The target is prefoldin subunit beta from Candidatus Pacearchaeota archaeon.

Target sequence: MDAASRQKIQDLQVLEQNLQNLLIQRQNLQADLNETTNALEEVNKTSDTIYKMVGSIMIVVDKKITLDELEEKKKLIELHSNSIAKQESLIESRAKELQQELKELLENKSTSSSK

Starting nanobody, numbered sequentially along the chain: EVQLVESGGGLVQAGGFLRLSCELRGSTSSDYAMAWFRQAPGKEREFVAGMSYNGETTEFVKGRFTISRDNAKSTVYLQMSSLKPEDTAIYFCARSSRRLPIPDDSVYAYWGRGTQVTVSS

Structure prediction before any mutation:
Amino acid sequence: MDAASRQKIQDLQVLEQNLQNLLIQRQNLQADLNETTNALEEVNKTSDTIYKMVGSIMIVVDKKITLDELEEKKKLIELHSNSIAKQESLIESRAKELQQELKELLENKSTSSSK
Amino acid sequence: EVQLVESGGGLVQAGGFLRLSCELRGSTSSDYAMAWFRQAPGKEREFVAGMSYNGETTEFVKGRFTISRDNAKSTVYLQMSSLKPEDTAIYFCARSSRRLPIPDDSVYAYWGRGTQVTVSS
Repeated sequence: MDAASRQKIQDLQVLEQNLQNLLIQRQNLQADLNETTNALEEVNKTSDTIYKMVGSIMIVVDKKITLDELEEKKKLIELHSNSIAKQESLIESRAKELQQELKELLENKSTSSSK
Repeated sequence: EVQLVESGGGLVQAGGFLRLSCELRGSTSSDYAMAWFRQAPGKEREFVAGMSYNGETTEFVKGRFTISRDNAKSTVYLQMSSLKPEDTAIYFCARSSRRLPIPDDSVYAYWGRGTQVTVSS
């Protein structure tokens, strides 16, 4: 295997590592989204007073403000997930290009008899 | 434990076709890359075709072979057409621990025992 083909295989391995890292990040964001969505549902359902612990005391927090904060958090998680999905798509496109380049190098090498 | 079992090899005339099967046994998932490699006598094992975790395929035989998957049967296929005597080899199915089918046999953790394909002129 020549140096050009070895370099392209190494580049493909780097892209695969980047894709693996992004898939892990997406799993973490999905867990965060699930947690935030569940919190939104529970807060929406309750008519009970919502409390927050500050030091050794409990203070009342407003339901409306809490819902607004959770919705904002959900939106930020969704924006980050969209950014990850775009990065994944770019990596997949670059990997497809590298695979095509490897195909051309290796298929053409089999028909060449000269340096 | 994952096991790969190839079948479908045999003797075929040049210009013919053959379909190889690779049954995945044990705990299997479509989340990993799959590949076919071949090894002719006296040559190094070479990449033939592969499928990524998302179903994208690649092949290094000038369009003559197609890799496909039937998840209901846990089976990966290599459809071979326009066979030539130079295609004579032992064909191996492999599964990577990676998402993309890298044409380097060192990244594949699971291998079948191989199936012989012989193409007569």

All structures and binding effects described here are computed, not measured.

## Round 1: positions 58 and 100

What does T58R/L100G do to the starting design, our parent? It is predicted to impair binding. The parent's L100, in CDR3, rests against target E16 and L19, while T58, in CDR2, only grazes target Q99. The variant has no reliable pose, but glycine leaves no side chain to supply that packing.

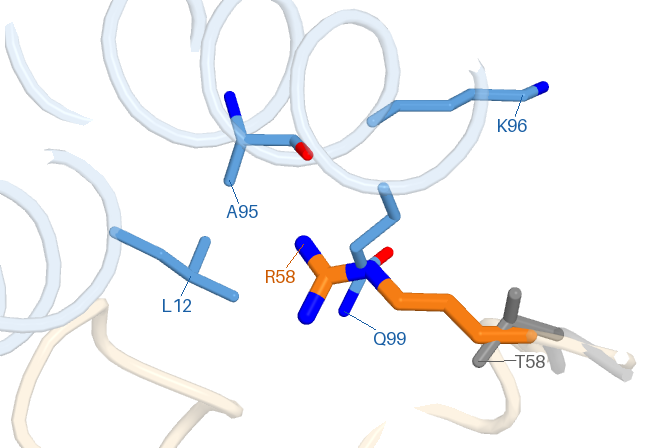
T58R overlaid on the parent's pose near target K96 and Q99, with the old side chain gray, the new one orange and target residues blue. In every panel, a dashed line is a polar contact in that particular model; the text counts only contacts that most of the models share.

## Round 2: along CDR3

How does R99N/P101G/D104F fare? Predicted affinity falls. Binder R99 hydrogen-bonds to target Q20 and lies against L23, whereas P101 and D104 hardly reach the target. The new contacts are uncertain. Asparagine may be too short to cover the same surface, and glycine may loosen the loop.

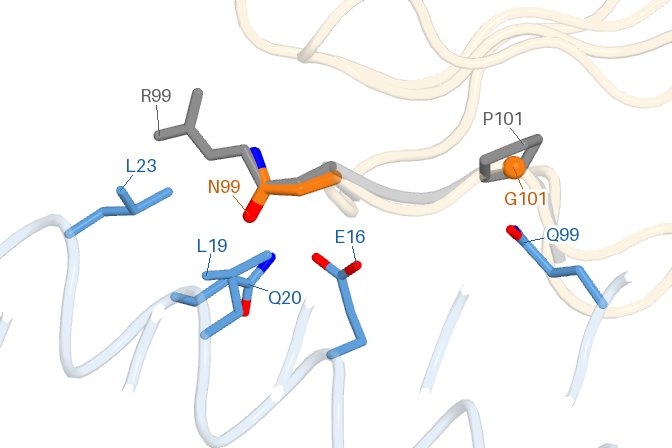
R99N/P101G beside target E16, Q20, L23 and Q99.

## Round 3: a lysine and two tyrosines

What should we expect from N54K/L100Y/I102Y? The calculation disfavors it. In the parent, I102 sits on target L12 and Q13, along the same helix that L100 meets, and N54 brushes target E92. Two bulky rings may fit this surface poorly, although there is no dependable structure to show it.

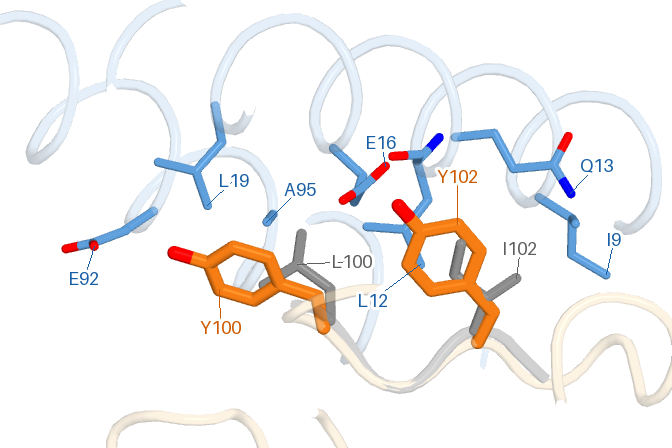
L100Y/I102Y overlaid on the parent's pose near target L12, Q13, E16 and L19.

## Round 4: one larger, two smaller

Which way does R99Y/L100V/P103A move the design? It is predicted to bind worse, and its placement is unclear. The parent's P103 touches target I9 and L102, spanning two helices. Alanine gives up proline's rigid ring and valine shortens the reach toward target L19, but the tyrosine could also be responsible.

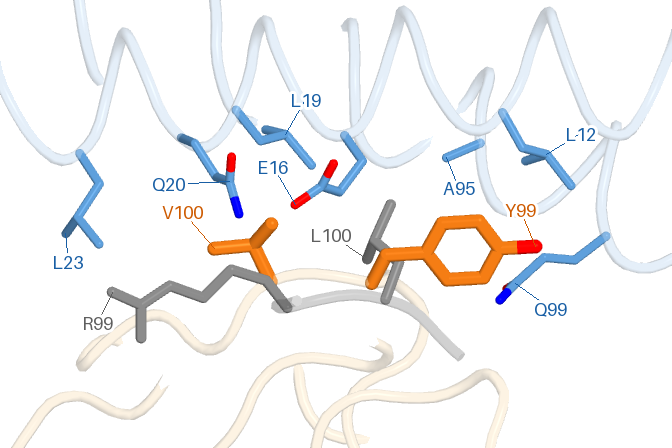
R99Y/L100V with target E16, L19, Q20 and L23.

## Round 5: acidic side chains

What follows from N54D/R98D/D104E? The set is predicted to be deleterious. Binder R98 forms a salt bridge with target E16, and N54 lies near target E92. Aspartates would put negative charge beside both glutamates, so repulsion is plausible, though the variant's geometry is unresolved.

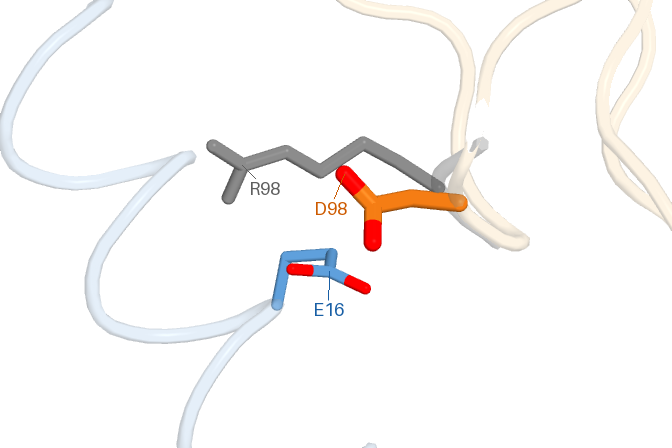
R98D overlaid on the parent's pose beside target E16.

## Round 6: nonpolar exchanges

How does the target receive L100P/I102L? Predicted affinity drops. Both original residues lie along the target helix between L12 and L19, and their replacements cannot be placed with confidence. Proline restricts the backbone and leucine moves a branch point, so shape may matter here as well as hydrophobicity.

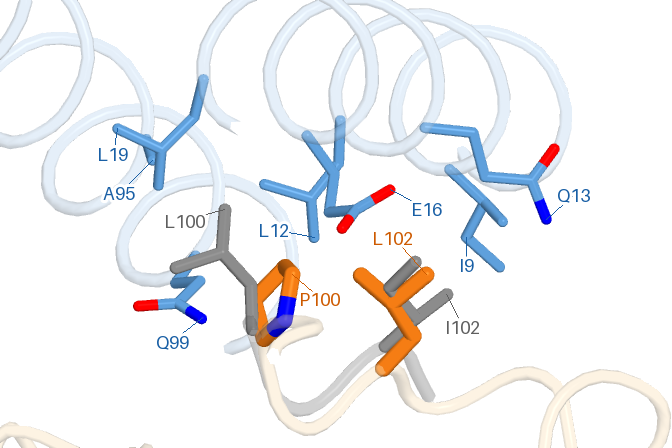
L100P/I102L overlaid on the parent's pose near target L12, Q13, E16 and L19.

## Round 7: across two loops

And T58S/R98Y/I102D? This is disfavored by the calculation, with no clear binding mode. Tyrosine cannot keep the salt bridge to target E16, and aspartate brings a charge to where binder I102 covers target L12. Burying a carboxylate against leucine is usually costly, which may contribute.

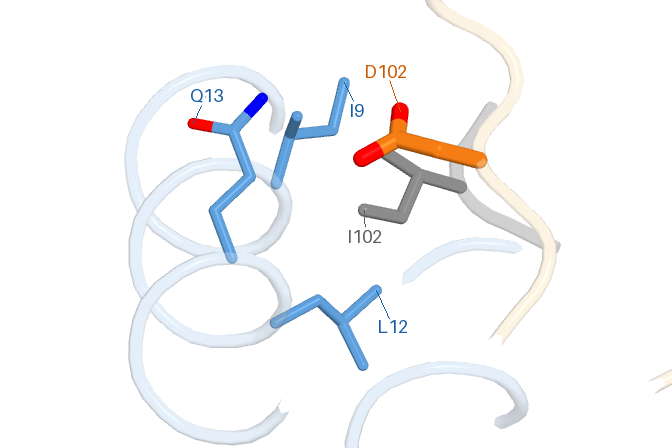
I102D with target I9, L12 and Q13.

## Round 8: the CDR2 glutamates

What happens with E56L/E59D? The pair is predicted to impair binding. Binder E56 and E59 form salt bridges with target K96 and K103, respectively. Leucine removes one charge, while aspartate keeps the other on a shorter arm. The lost charge seems the likelier cost, but the new arrangement is uncertain.

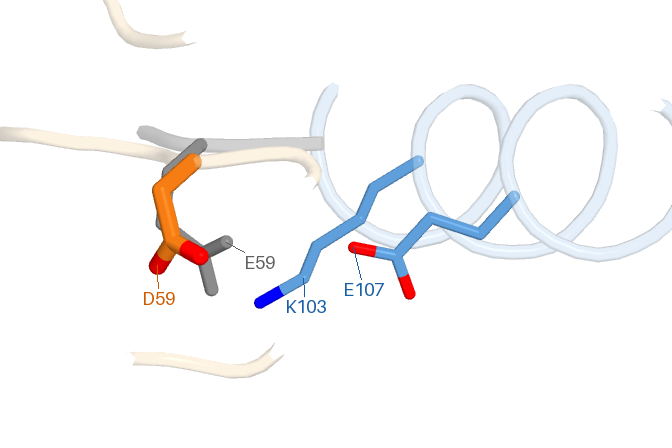
E59D beside target K103 and E107.

## Round 9: a proline in, a proline out

Where does E56Y/T58P/P103V lead? It is predicted to bind worse. Tyrosine gives up the charge pairing with target K96, and valine replaces the ring that meets target I9 and L102. Both loops may also change shape, and without a trustworthy pose these effects are hard to weigh.

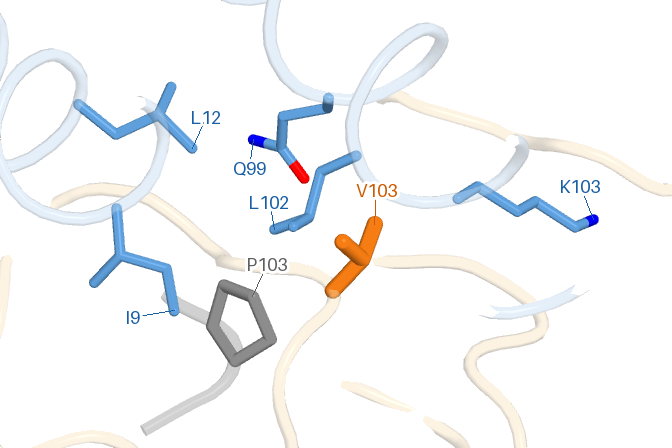
P103V among target I9, L12, L102 and K103.

## Round 10: charges in CDR3

What about R98E/P103R? Predicted affinity falls, and no convincing complex emerges. Judging from the parent, the new glutamate would face the like charge of target E16, while arginine would enter the nonpolar patch at target I9 and L102. Either mismatch could explain the result.

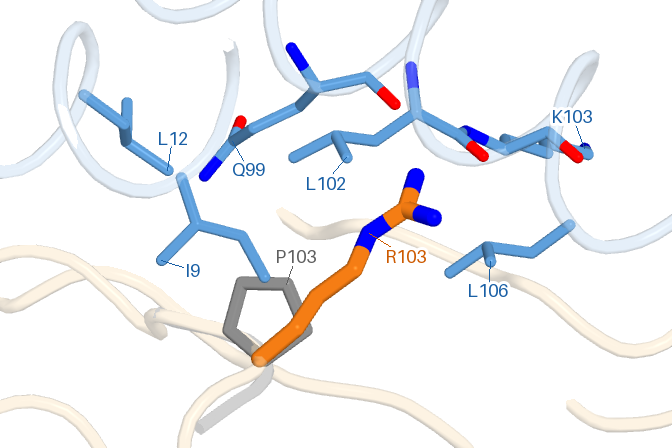
P103R overlaid on the parent's pose near target I9, L102 and L106.

## Round 11: positions 53 and 59

Does Y53F/E59G help or hurt? It is predicted to be deleterious. Binder Y53 leans on target L19 and hydrogen-bonds to E92. Phenylalanine keeps the ring without the hydroxyl, and glycine cannot form a salt bridge with target K103. These polar contacts may matter, though the variant's own contacts are unknown.

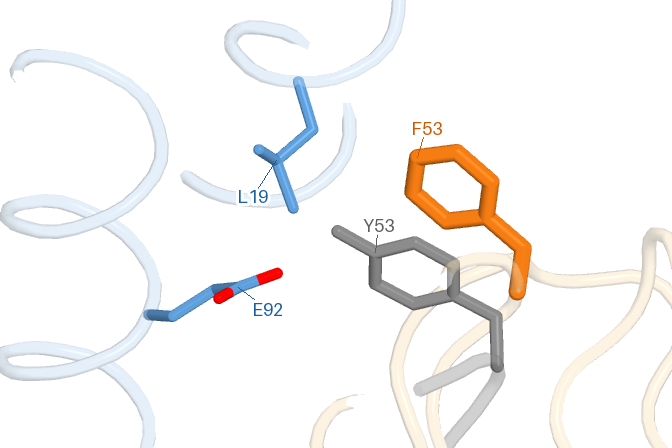
Y53F with target L19 and E92.

## Round 12: small polar residues

How does Y53S/R99D/L100N compare with the parent? The calculation disfavors it and leaves its position in doubt. The original residues together cover target L19 and L23. Small polar replacements probably shield those leucines less well, and aspartate would sit near negatively charged target E16.

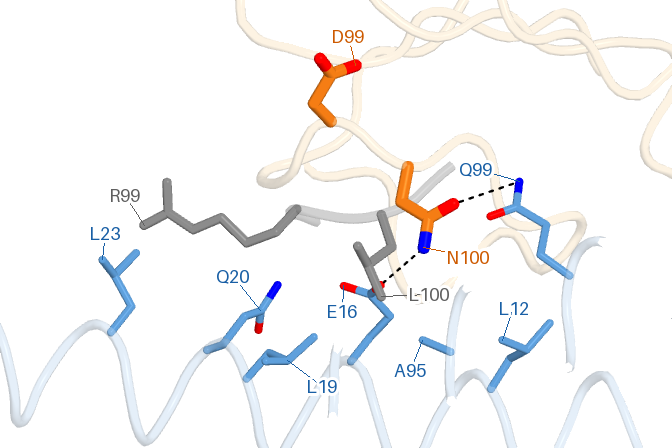
R99D/L100N near target E16, L19, Q20 and L23.

## Round 13: isoleucine and histidine

What comes of E59I/R99H? It is predicted to bind worse. Isoleucine removes an acid near target E107, but also the salt bridge to target K103. Histidine may not reproduce arginine's contacts with target Q20 and L23. The modelled complex is too uncertain to tell.

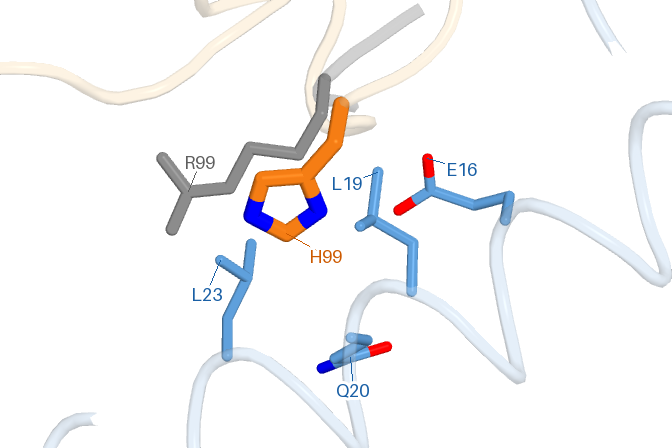
R99H beside target E16, L19, Q20 and L23.

## Round 14: proline and methionine

What is the effect of T58P/L100M? Predicted affinity declines, with no well-defined pose. Methionine is hydrophobic but lacks the branched shape that leucine presents to target E16 and L19. Binder T58 scarcely meets the target, yet proline there could distort CDR2.

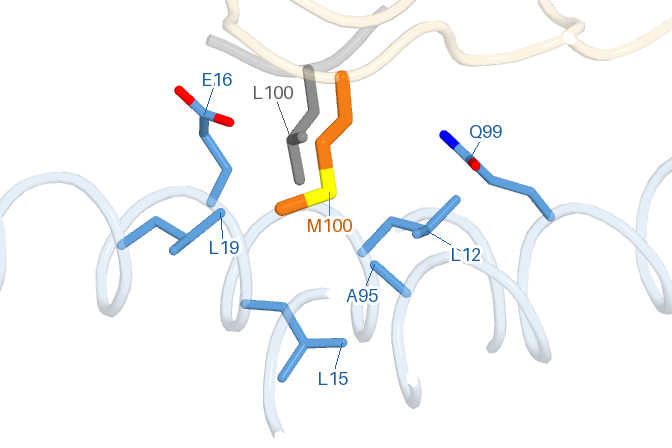
L100M with target L15, E16, L19 and A95.

## Round 15: positions 53 and 100

How does Y53H/L100D turn out? It is predicted to impair binding. Both parent residues contact target L19. The replacements cannot be located reliably, but aspartate seems a poor partner for both that leucine and target E16, and histidine may fall short of target E92.

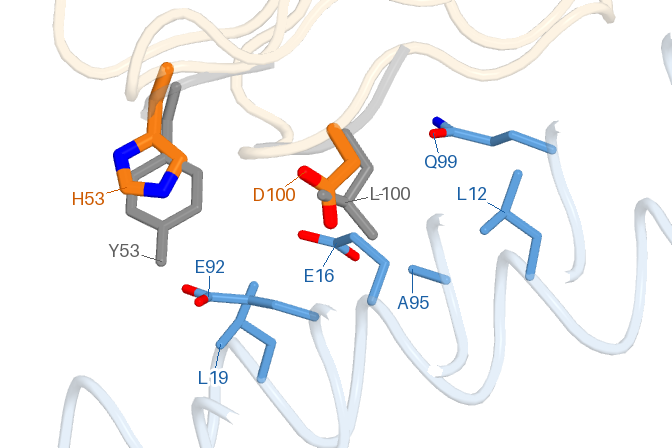
Y53H/L100D overlaid on the parent's pose near target E16, L19 and E92.

## Round 16: positions 59, 99 and 101

What should we expect from E59D/R99L/P101F? Predicted affinity rises sharply, and this variant becomes the parent.

Binder L99 gives up arginine's hydrogen bond to target Q20 and its contact with L23. It keeps the backbone hydrogen bond to target E16 and now lies across E16, L19 and Q20. Where proline only grazed target Q99, F101 packs against it and makes a backbone hydrogen bond. D59 trades the salt bridge with target K103 for a backbone hydrogen bond, staying close to the like charge of target E107.

Nearby, binder F60 shifts from target L102 to E107, I102 gains target I9, and P103 gains target L106. Binder K62 and L100 lose their packing on target E107 and L19, respectively. A closer CDR3 fit may explain the gain, since even glutamate and glutamine offer carbon stems to nonpolar partners, but no single edit can be credited.

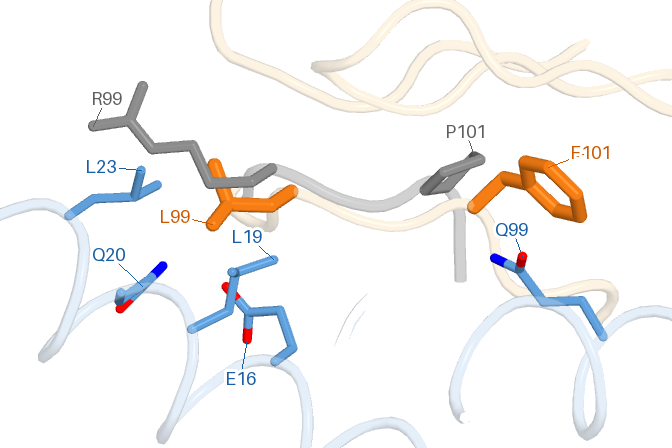
R99L/P101F with target E16, L19, Q20, L23 and Q99.

## Round 17: positions 59, 101 and 107

Where does D59E/F101H/V107S take this parent? It is predicted to be about neutral, so the parent stays. Binder E59 retains the backbone bond to target K103. H101 keeps both contacts with target Q99 and adds a hydrogen bond, while S107 loses valine's faint touch on target Q13.

Binder S52, T58 and L100 also gain contacts with target Q99, K103 and A95, respectively. The contacts alone do not explain why these additions bring no net benefit.

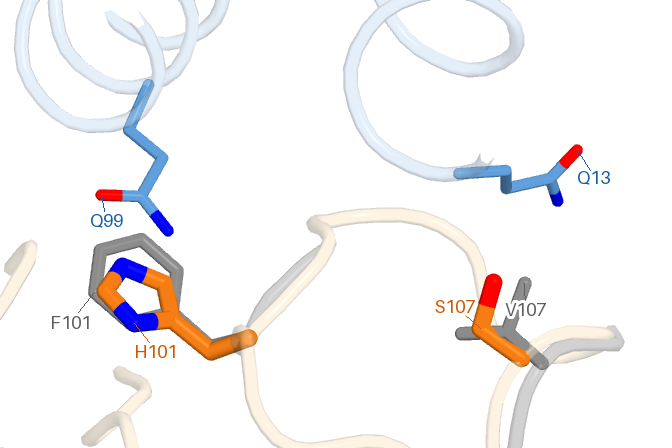
F101H/V107S beside target Q13 and Q99.

## Round 18: positions 58, 100 and 103

What does T58R/L100V/P103L do? It is predicted to be strongly deleterious and is not kept. In the parent, L100 rests on target E16, P103 meets target L102 and L106, and T58 skims target K103. No reliable pose is found, but the CDR3 edits may spoil the fit, and arginine would bring positive charge near that lysine.

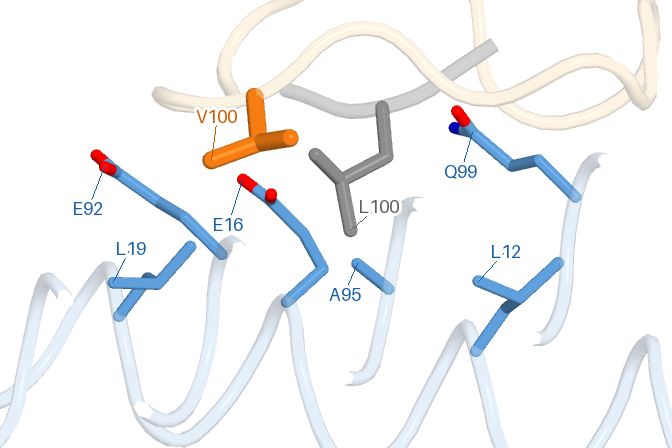
L100V among target L12, E16, L19 and A95.

## Round 19: positions 98 and 107

How does R98M/V107F fare? It is predicted to improve binding and becomes the parent. Binder M98 loses arginine's salt bridge with target E16 and its contact with Q13, but still packs against E16. F107 covers target I9 and Q13, where valine hardly reached Q13.

Elsewhere, binder S52 gains a hydrogen bond to target Q99, N54 meets target E92, and L99 extends to target L23. Binder P103 and D104 lose contact with target L106 and I9, respectively. The added packing appears to outweigh the lost salt bridge, though neither edit is tested alone.

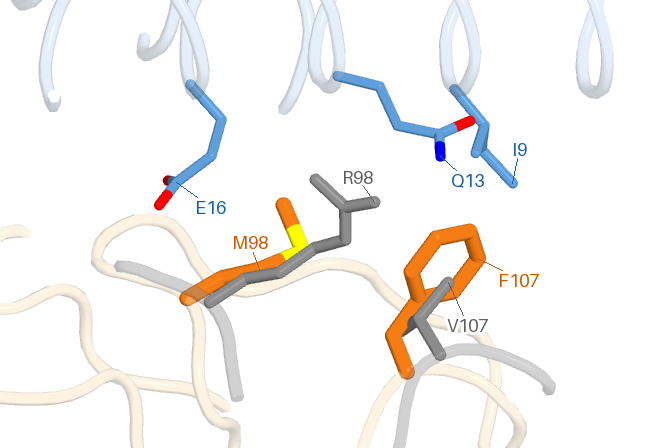
R98M/V107F with target I9, Q13 and E16.

## What the target wants

The best design carries E59D/R98M/R99L/P101F/V107F and is predicted to bind far better than the start.

Its sequence: EVQLVESGGGLVQAGGFLRLSCELRGSTSSDYAMAWFRQAPGKEREFVAGMSYNGETTDFVKGRFTISRDNAKSTVYLQMSSLKPEDTAIYFCARSSMLLFIPDDSFYAYWGRGTQVTVSS

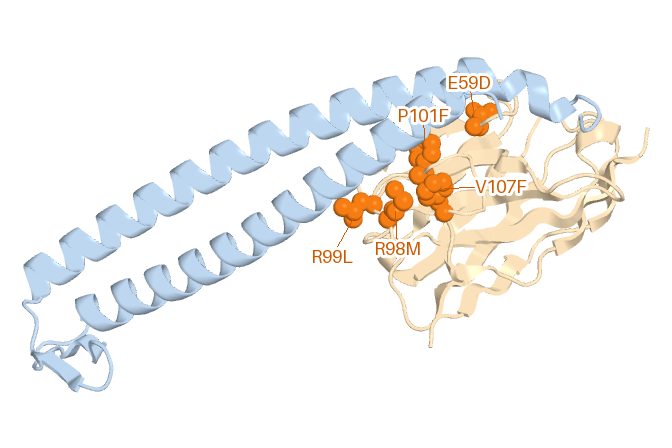
The whole final complex, with the target pale blue, the binder pale orange and side chains that differ from the start as orange spheres.

The predictions favor a largely nonpolar CDR3 laid along the target's helices. Binder M98, L99 and L100 cover the target from L15 to L23, while I102 and F107 cover I9 to Q13 and P103 meets target L102. A ring at binder position 101 suits target Q99, with phenylalanine and histidine both appearing in comparable designs.

In CDR2, the favored designs keep polar partners: Y53 for target E92, E56 for target K96, and either acid at position 59 near target K103, where the final model shows a salt bridge. The framework contributes too, with F60 against target K103, L106 and E107, and backbone hydrogen bonds from V61 and K62 to target E107.

The predictions disfavor designs with acids at binder positions 98 to 100, near target E16, or charges at binder 102 and 103. Every design replacing binder Y53, E56, L100, I102 or P103 is also predicted to bind worse, even with similar side chains. Because all edits come in groups, these preferences are inferred from combinations. Together they favor keeping those residues and extending the packing around them.